Researcher: The target is a bacterial DUF2087 domain-containing protein: MDDALKPYLDAESRITRWPTRKMKQDRAPLLAYLAAKFALGTFYNEKQVNELLKQWHTFEDWALLRRELIEQGYLQRNANGQAYWRTPGEKAYQDKEF

The starting nanobody, numbered sequentially along the chain, is: QVQLQESGGGLVQAGSSLRLACAATGSLSRFGLVGWYRQAPGKQRGMVAIIASNGFAVYADSVKGRFTISRDNAKNTVYLQMNSLKPEDTATYYCHATLKGVTVPYPDEGIYWGQGTQVTVSS

Folding the sequences together gives this model.
């Protein structure tokens, strides 16, 4: 468990807020946590991505989280958004822990 | 233990075709997604084409219409047919496979890469 995440999690392990600009260093661990909720080896459509994100956060902004997961390289998608998948391969994230 | 072995790369002129093959030493049916990524010098590794076990495939926009991915589960092999090659296609091409159902942060398990095969397209 990444200690940076604990202030952001409720008792059901859902993310309760998006880190502010002052705390932006917490965004990468938080996105890595969300990415781990997606199974490797699986295509998701956008509705499925949104439904999974709704399960793991409480502030009803799955569009923000989905965009960040793509932009920061945790998920990939084809151009029209018909298929999303977890980015394969090792990524060197600063301060990443299991 | 699964190993992925690429073949079929080389130096060709623009407009030519190549067919890459990726042979798996284990059963290909264990993988949910298999495909090809490529990396040119100074660039990040990018998706070229990936195909799911049910045959659904996605392609990078830059190769759509020119490249075709297929998987032959009986031969444990994934193919990438590359037609109308351009100098911009020059890269190391990596076979890639992920196991079905793995949900861990950036694991060393469940993700497999080949060693890479060079494709060089001269103008």
């Amino acid at each position: 468990m990444d200690d940076a995440l604990k202030p952001y999690l409720d008792a059901e392990s859902r993310i309760t807020r998006w880190p502010t600009r002052k705390m932006k260093q917490d965004r990468a661990p938080l996105l890595a946590y969300l990415a781990a909720k997606f199974a490797l080896g699986t295509f998701y459509n956008e509705k499925q991505v949104n439904e999974l994100l709704k399960q793991w956060h409480t502030f009803e902004d799955w569009a923000l989280l989905r965009r960040e997961l793509i932009e920061q390289g945790y998920l990939q998608r084809n151009a029209n958004g018909q298929a999303y998948w977890r980015t394969p391969g090792e990524k060197a994230y600063q301060d990443k822990e299991f | 233990q699964v190993q992925l072995q690429e073949s079929g790369g080389g130096l060709v002129q623009a407009g030519s075709s190549l067919r890459l093959a990726c042979a798996a030493t284990g059963s290909l049916s264990r993988f949910g997604l298999v495909g090809w990524y490529r990396q040119a010098p100074g660039k990040q590794r990018g998706m070229v084409a990936i195909i799911a076990s049910n045959g659904f495939a996605v392609y990078a926009d830059s190769v759509k219409g020119r490249f075709t991915i297929s998987r032959d589960n009986a031969k444990n092999t994934v193919y990438l047919q590359m037609n109308s090659l351009k100098p911009e296609d020059t890269a190391t091409y990596y076979c890639h496979a992920t196991l079905k159902g793995v949900t861990v942060p950036y694991p060393d398990e469940g993700i497999y890469w080949g060693q890479g095969t060079q494709v060089t397209v001269s103008s």

Modeller: All structures and binding effects here are predicted by computation rather than measured in a laboratory.

Researcher: The first trial is E109R in CDR3, where the binder's Glu109 has no steady target contact. What is the predicted impact on binding strength?

Modeller: It is essentially unaffected. Arg109 only grazes target Leu40, probably too peripheral a contact for the charge reversal to matter. The starting design remains the reference.

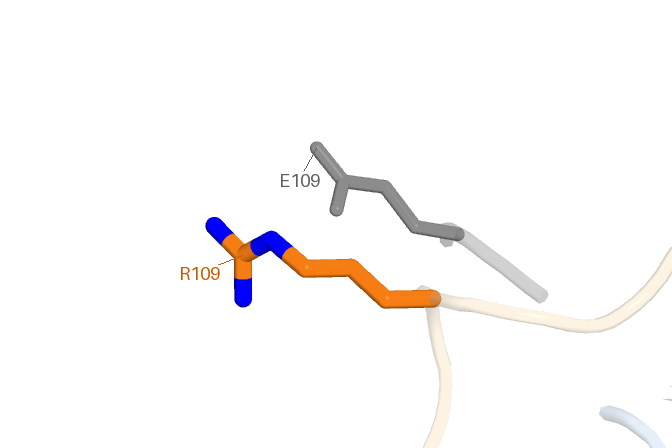
E109R, with no target residue near enough to draw; close-ups show old side chains in gray, new ones in orange and target residues in blue. Only one of the repeated predictions is pictured each time, with dashes for its possible hydrogen bonds; only those that persist from model to model count as bonds in the text.

Researcher: The binder's Gly32, in CDR1, brushes target Gly41. Is G32S worth pursuing?

Modeller: No, it is predicted to bind worse, and no reliable binding pose emerges. This spot may need glycine's small size or backbone freedom.

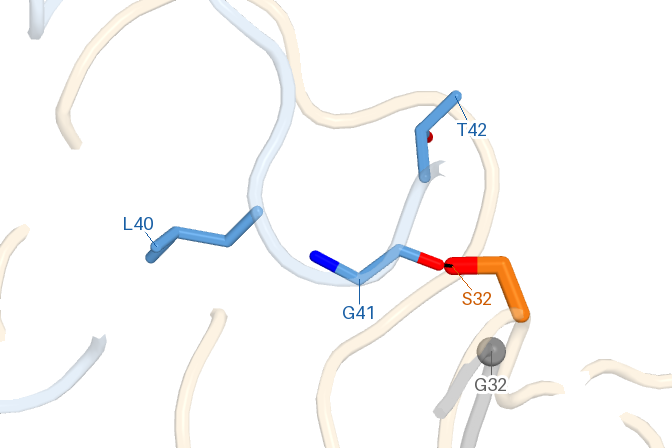
G32S beside target Leu40, Gly41 and Thr42.

Researcher: In CDR3, Lys100 skims target Leu40, and Gly101 shares a backbone hydrogen bond with it. Briefly, K100L/G101S and binding?

Modeller: No appreciable predicted effect. Both contacts survive, as suits a bond that needs no side chain. The binder's Thr98 trades its hydrogen bond to target Gly41 for packing against Leu40 and Gly41.

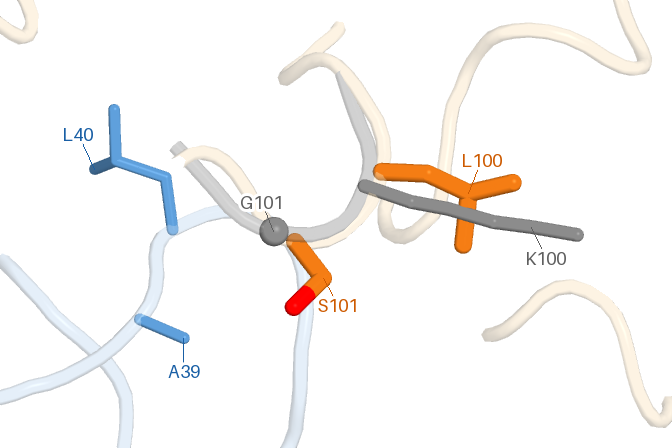
K100L/G101S near target Ala39 and Leu40.

Researcher: In the reference, CDR3's Thr98 hydrogen-bonds to the backbone of target Gly41. Does T98E make the binder less effective?

Modeller: No, it is predicted to be more effective, and becomes the reference. Glu98 keeps that bond and also packs against target Leu40. Its longer side chain plausibly does both jobs at once, outweighing losses elsewhere, including binder Tyr37's hydrogen bond to target Gln76.

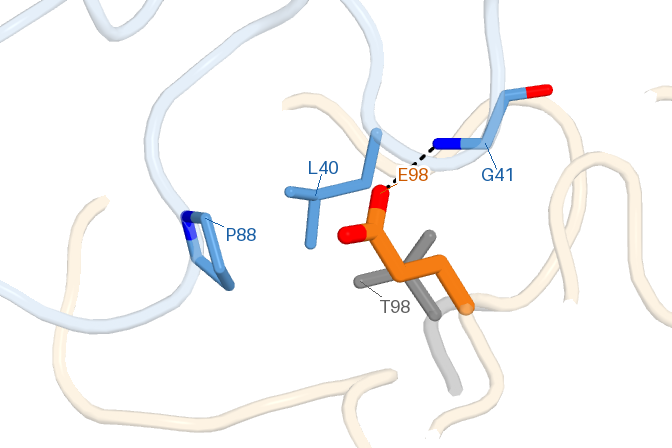
T98E with target Leu40, Gly41 and Pro88.

Researcher: Next is G32L/F56W/L99Y/V102P. The binder's Gly32 and Leu99 lightly touch target Gly41, Leu99 also grazes Leu40, Phe56 rests on Phe43, and Val102 packs and backbone-bonds with Leu40. How does binding strength respond?

Modeller: Predicted strength drops sharply, with no trustworthy pose. Proline cannot donate a backbone hydrogen bond, and position 32 already resisted serine, but neither suspect is isolated here.

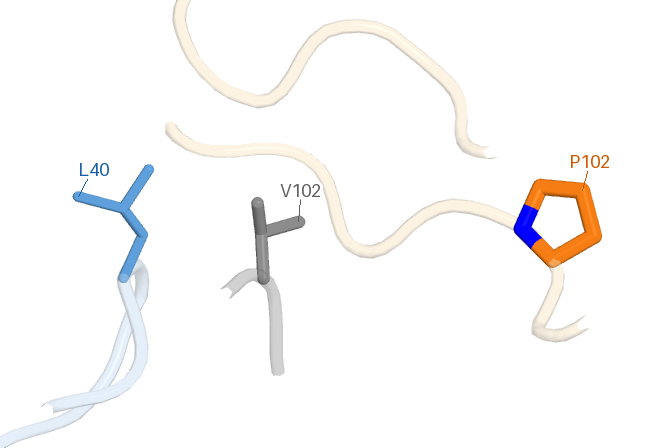
V102P, laid onto the earlier design's pose, beside target Leu40.

Researcher: Ala52 in CDR2 packs against target Phe43, while the binder's Glu109 now brushes Leu40. Is A52D/E109R worth pursuing?

Modeller: Yes, it is predicted to bind better, and both mutations enter the reference. Asp52 and Arg109 touch the same residues as before, so the contacts don't explain the gain. E109R was neutral earlier, which hints at Asp52, but that was before Glu98 arrived.

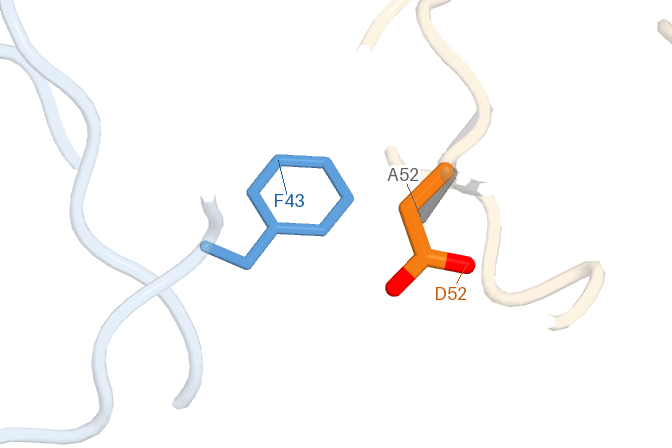
A52D against target Phe43.

Researcher: In CDR3, Val102 packs and backbone-bonds with target Leu40, Pro107 lies against Gly89, and Arg109 and Gly110 skim Leu40. What about V102Y/P107G/R109I/G110R and binding?

Modeller: It impairs predicted binding. Tyr102 keeps the bond but not the packing, Gly107 and Ile109 have no steady contact, and Arg110 only grazes target Leu40. Lost packing or a looser loop could be responsible.

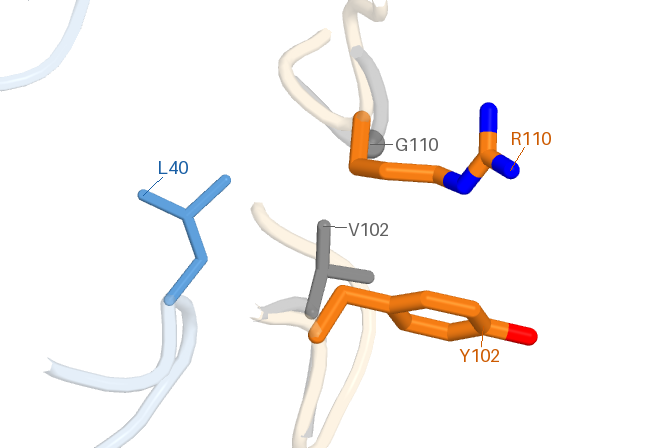
V102Y and G110R around target Leu40.

Researcher: Val58 in CDR2 sits against target Phe43, Asn78 and Trp85. Does V58F render the binder less effective?

Modeller: Yes, far less effective in the prediction. Phe58 reaches target Ala83 but loses Trp85, while binder Phe56 comes off Phe43 and binder Leu33 off Thr42. The ring seems too bulky for this spot, displacing its neighbours.

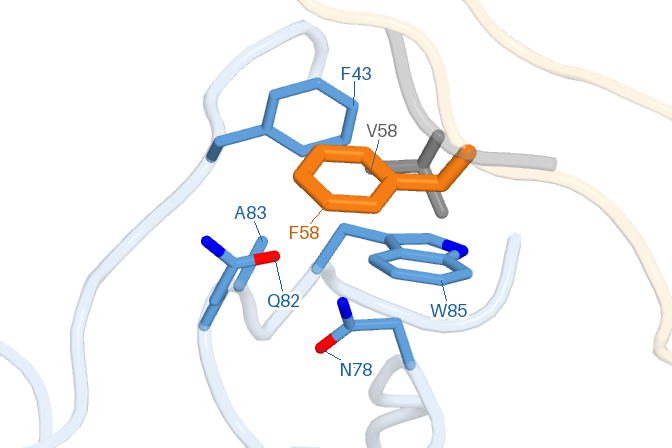
V58F among target Phe43, Asn78, Gln82, Ala83 and Trp85.

Researcher: The binder's Ile50 packs on target Phe43 and Trp85, and Thr103 on Ala39. Its Lys100 brushes Leu40, and Pro105 brushes Ala36 and Arg86. What does I50L/K100N/T103P/P105V do to binding strength?

Modeller: Predicted strength hardly changes, so the reference stands. Leu50 keeps both aromatic partners, and Asn100 grazes target Gly41. Pro103 and Val105 have no steady contact, and binder residues 101 and 102 lose their backbone bonds to Leu40, while binder Trp113 gains target Pro88. This stretch of CDR3 appears adaptable.

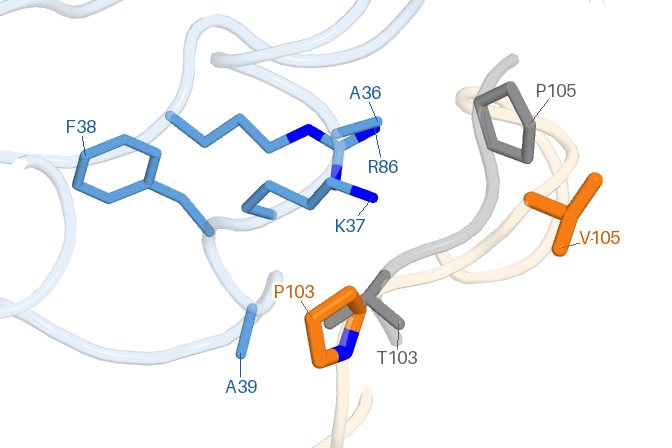
T103P and P105V near target Ala36, Lys37, Phe38, Ala39 and Arg86.

Researcher: CDR3's Pro107 lies against target Gly89. Is P107S worth pursuing?

Modeller: Not for binding, which is predicted to stay about the same. Ser107 just brushes target Arg86 and Gly89, suggesting that the proline's packing contributes little.

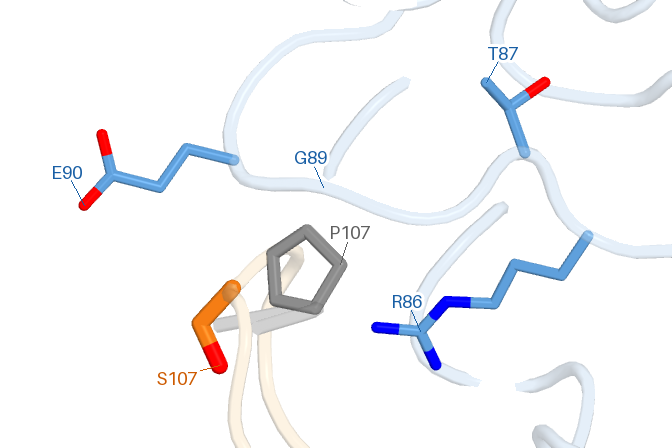
P107S near target Arg86, Thr87, Gly89 and Glu90.

Researcher: The binder's Glu98 packs on target Leu40 and hydrogen-bonds to the Gly41 backbone. Briefly, E98F and binding?

Modeller: The prediction is that it impairs binding. Phe98 packs against target Leu40, Gly41 and Pro88, and some contacts return elsewhere, but the bond to Gly41 is gone. Extra packing apparently cannot replace a polar side chain's link to that backbone.

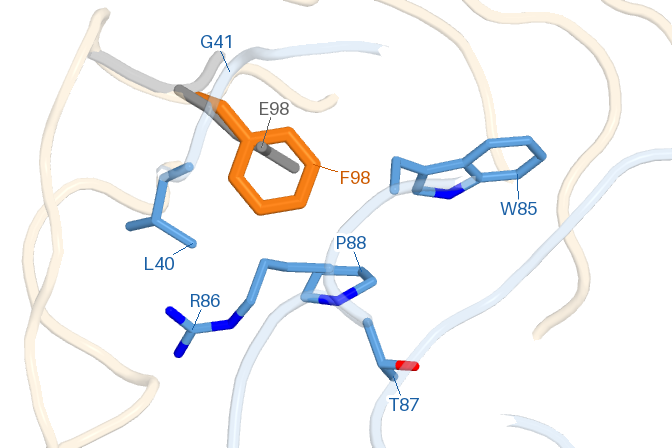
E98F with target Leu40, Gly41, Trp85, Arg86 and Pro88.

Researcher: Leu33 in CDR1 covers target Gly41, Thr42 and Phe43. The binder's Ile50 meets Phe43 and Trp85, Thr103 meets Ala39, and Pro105 skims Ala36 and Arg86. Does L33V/I50T/T103N/P105L make it less effective?

Modeller: Yes, it is predicted to be much less effective, with no dependable pose. Positions 103 and 105 tolerated other replacements, so I suspect the reduced hydrophobic bulk at 33 and 50, though neither is changed alone.

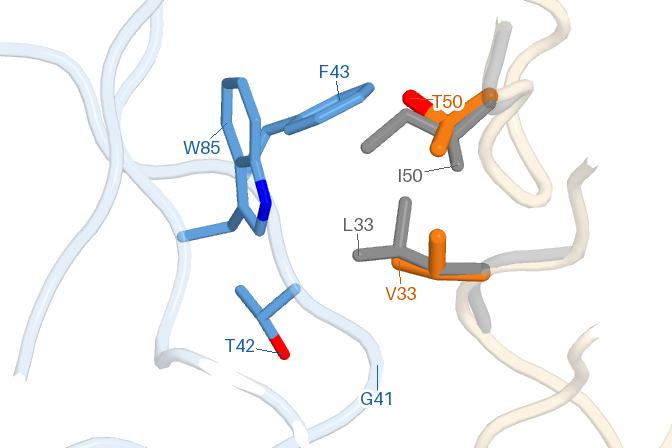
L33V and I50T, laid onto the earlier design's pose, with target Gly41, Thr42, Phe43 and Trp85.

Researcher: Now L33W/H96T/K100Y/V102P. The binder's Leu33 covers target Gly41 to Phe43, His96 rests on Pro88, Lys100 grazes Leu40, and Val102 packs and backbone-bonds with Leu40. What is the impact on binding strength?

Modeller: It falls steeply in the prediction, and the binder cannot be placed with confidence. Tryptophan may crowd the surface leucine fits, and Pro102 may distort the loop, but the mutations cannot be separated.

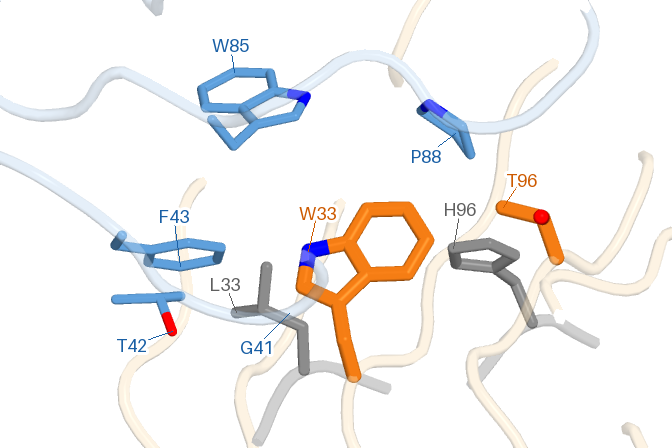
L33W and H96T with target Gly41, Thr42, Phe43, Trp85 and Pro88.

Researcher: Phe56 in CDR2 leans on target Phe43. Is the F56Y variant worth pursuing?

Modeller: Not for binding, as the prediction is essentially unchanged. Tyr56 keeps the same packing, so the ring probably does the work and the hydroxyl adds little.

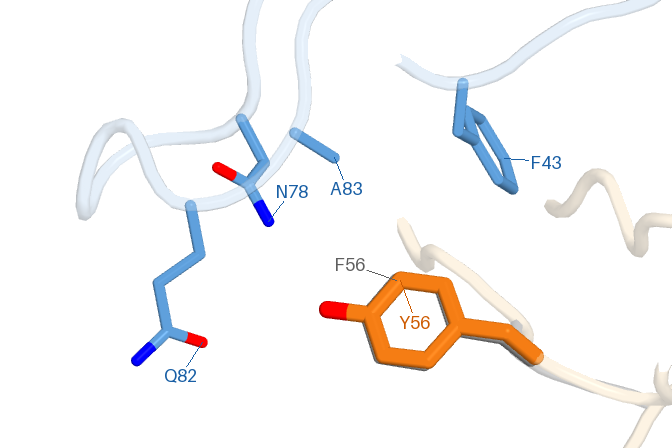
F56Y near target Phe43, Asn78, Gln82 and Ala83.

Researcher: The binder's Gly32 brushes target Gly41, and its Val104 backbone hydrogen-bonds to target Arg86. In short, G32R/V104T and binding?

Modeller: It severely impairs predicted binding, leaving no reliable pose. Threonine could in principle keep a backbone bond, so Arg32 is the likelier cause, consistent with the serine and leucine variants there.

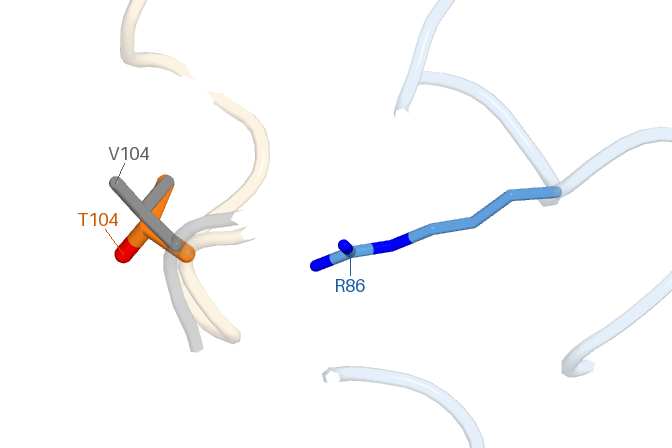
V104T beside target Arg86.

Researcher: The binder's Val58 contacts target Phe43, Asn78 and Trp85, and Ile111 packs on Leu40 and Pro88. Its Leu99 and Gly110 skim Leu40, with Leu99 also near Gly41. Is V58Y/L99I/G110T/I111T less effective?

Modeller: Yes, far less by prediction, and no convincing pose is found. Tyr58 may repeat the crowding inferred for phenylalanine, although the other mutations could contribute.

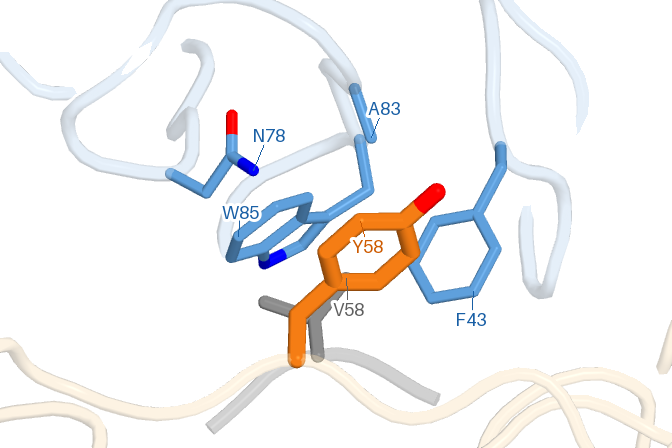
V58Y among target Phe43, Asn78, Ala83 and Trp85.

Researcher: Ser29 in CDR1 has no steady target contact. In CDR3, Val104's backbone bonds to target Arg86, Pro105 grazes Ala36 and Arg86, and Ile111 packs on Leu40 and Pro88. How does S29F/V104P/P105G/I111A affect binding strength?

Modeller: Predicted strength increases, and this becomes the reference. Pro104 packs against target Leu40 and Arg86 in place of the hydrogen bond, Ala111 only skims Leu40, and Phe29 and Gly105 have no steady contact. Binder Trp113 gains target Pro88, while binder residues 102, 103 and 107 lose packing. The proline-glycine pair may reshape the loop favorably, but no single mutation can take the credit.

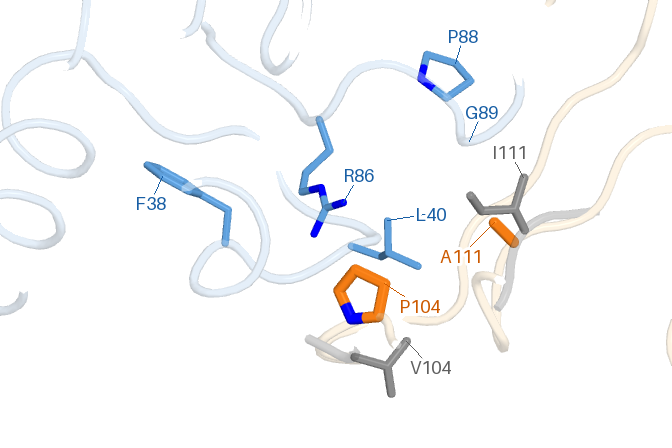
V104P and I111A with target Phe38, Leu40, Arg86, Pro88 and Gly89.

Researcher: The binder's Leu33 covers target Gly41, Thr42 and Phe43, and Asp52 also touches Phe43. Is L33N/D52F worth pursuing?

Modeller: No, it is predicted to bind far worse, without a credible pose. Asparagine gives up hydrophobic packing, and phenylalanine may overfill a spot that accepts alanine or aspartate. Either could be responsible.

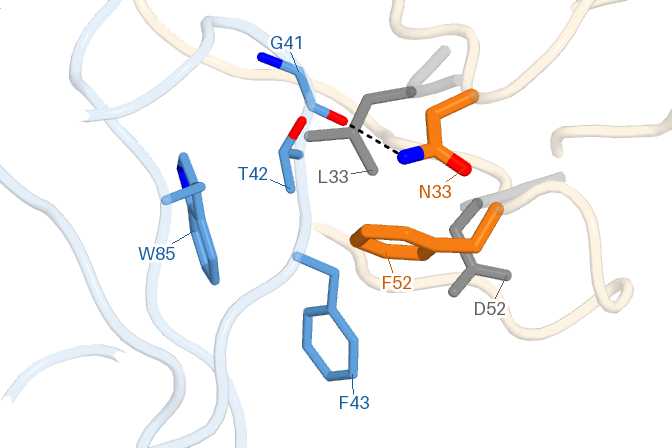
L33N/D52F with target Gly41, Thr42, Phe43 and Trp85.

Researcher: In this reference, CDR3's Pro107 has no steady target contact. Briefly, P107S and binding?

Modeller: It improves predicted binding and is carried forward. Ser107 merely brushes target Arg86, but binder Gly105 gains a backbone hydrogen bond to Arg86, and binder Tyr106 packs against target Ala32 and Tyr33. Removing the proline probably lets the altered loop settle. The same mutation was neutral earlier, so its value depends on context.

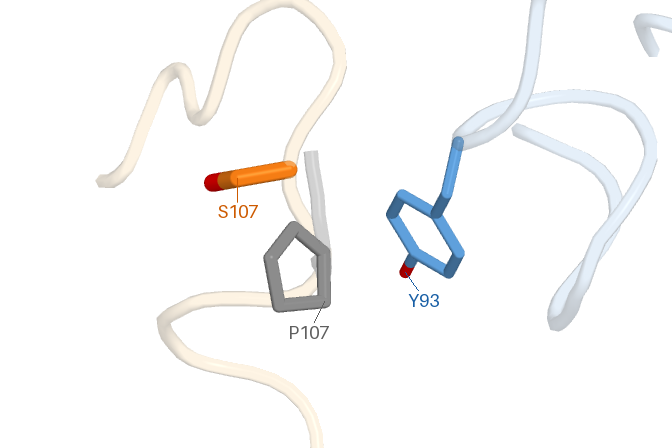
P107S with target Tyr93.

Researcher: Which design comes out best overall?

Modeller: That last one, predicted to bind far better than the start, with a confidently modelled interface. It carries S29F/A52D/T98E/V104P/P105G/P107S/E109R/I111A: QVQLQESGGGLVQAGSSLRLACAATGSLFRFGLVGWYRQAPGKQRGMVAIIDSNGFAVYADSVKGRFTISRDNAKNTVYLQMNSLKPEDTATYYCHAELKGVTPGYSDRGAYWGQGTQVTVSS

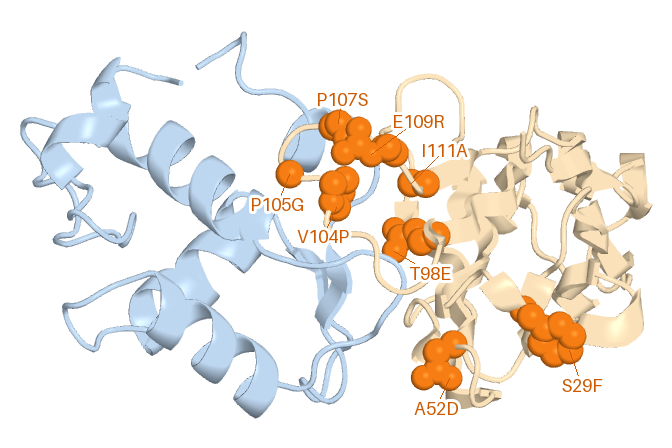
The final complex, with the target in pale blue, the binder in pale orange and side chains that differ from the start as orange spheres.

Researcher: What does this target want from a binder?

Modeller: The predictions favor close hydrophobic packing around target Phe43 and Trp85, supplied by binder Leu33, Met47, isoleucine or leucine at 50, phenylalanine or tyrosine at 56, and a compact Val58. Aspartate fits alongside at 52. At target Leu40 and Gly41, they favor glutamate at binder position 98, combining packing with a hydrogen bond to the backbone. Binder Tyr37, His96 and Trp113 cover target Pro88.

In CDR3, the favored combination is Pro104, Gly105 and Ser107, which engages target Leu40 and Arg86 and sets binder Tyr106 against the helix bearing Ala32, Tyr33 and Ala36.

The predictions argue against replacing binder Gly32 or putting an aromatic ring at 58 or 98. Replacing Leu33 or placing proline at 102 also looks risky, though that evidence comes only from combined mutations.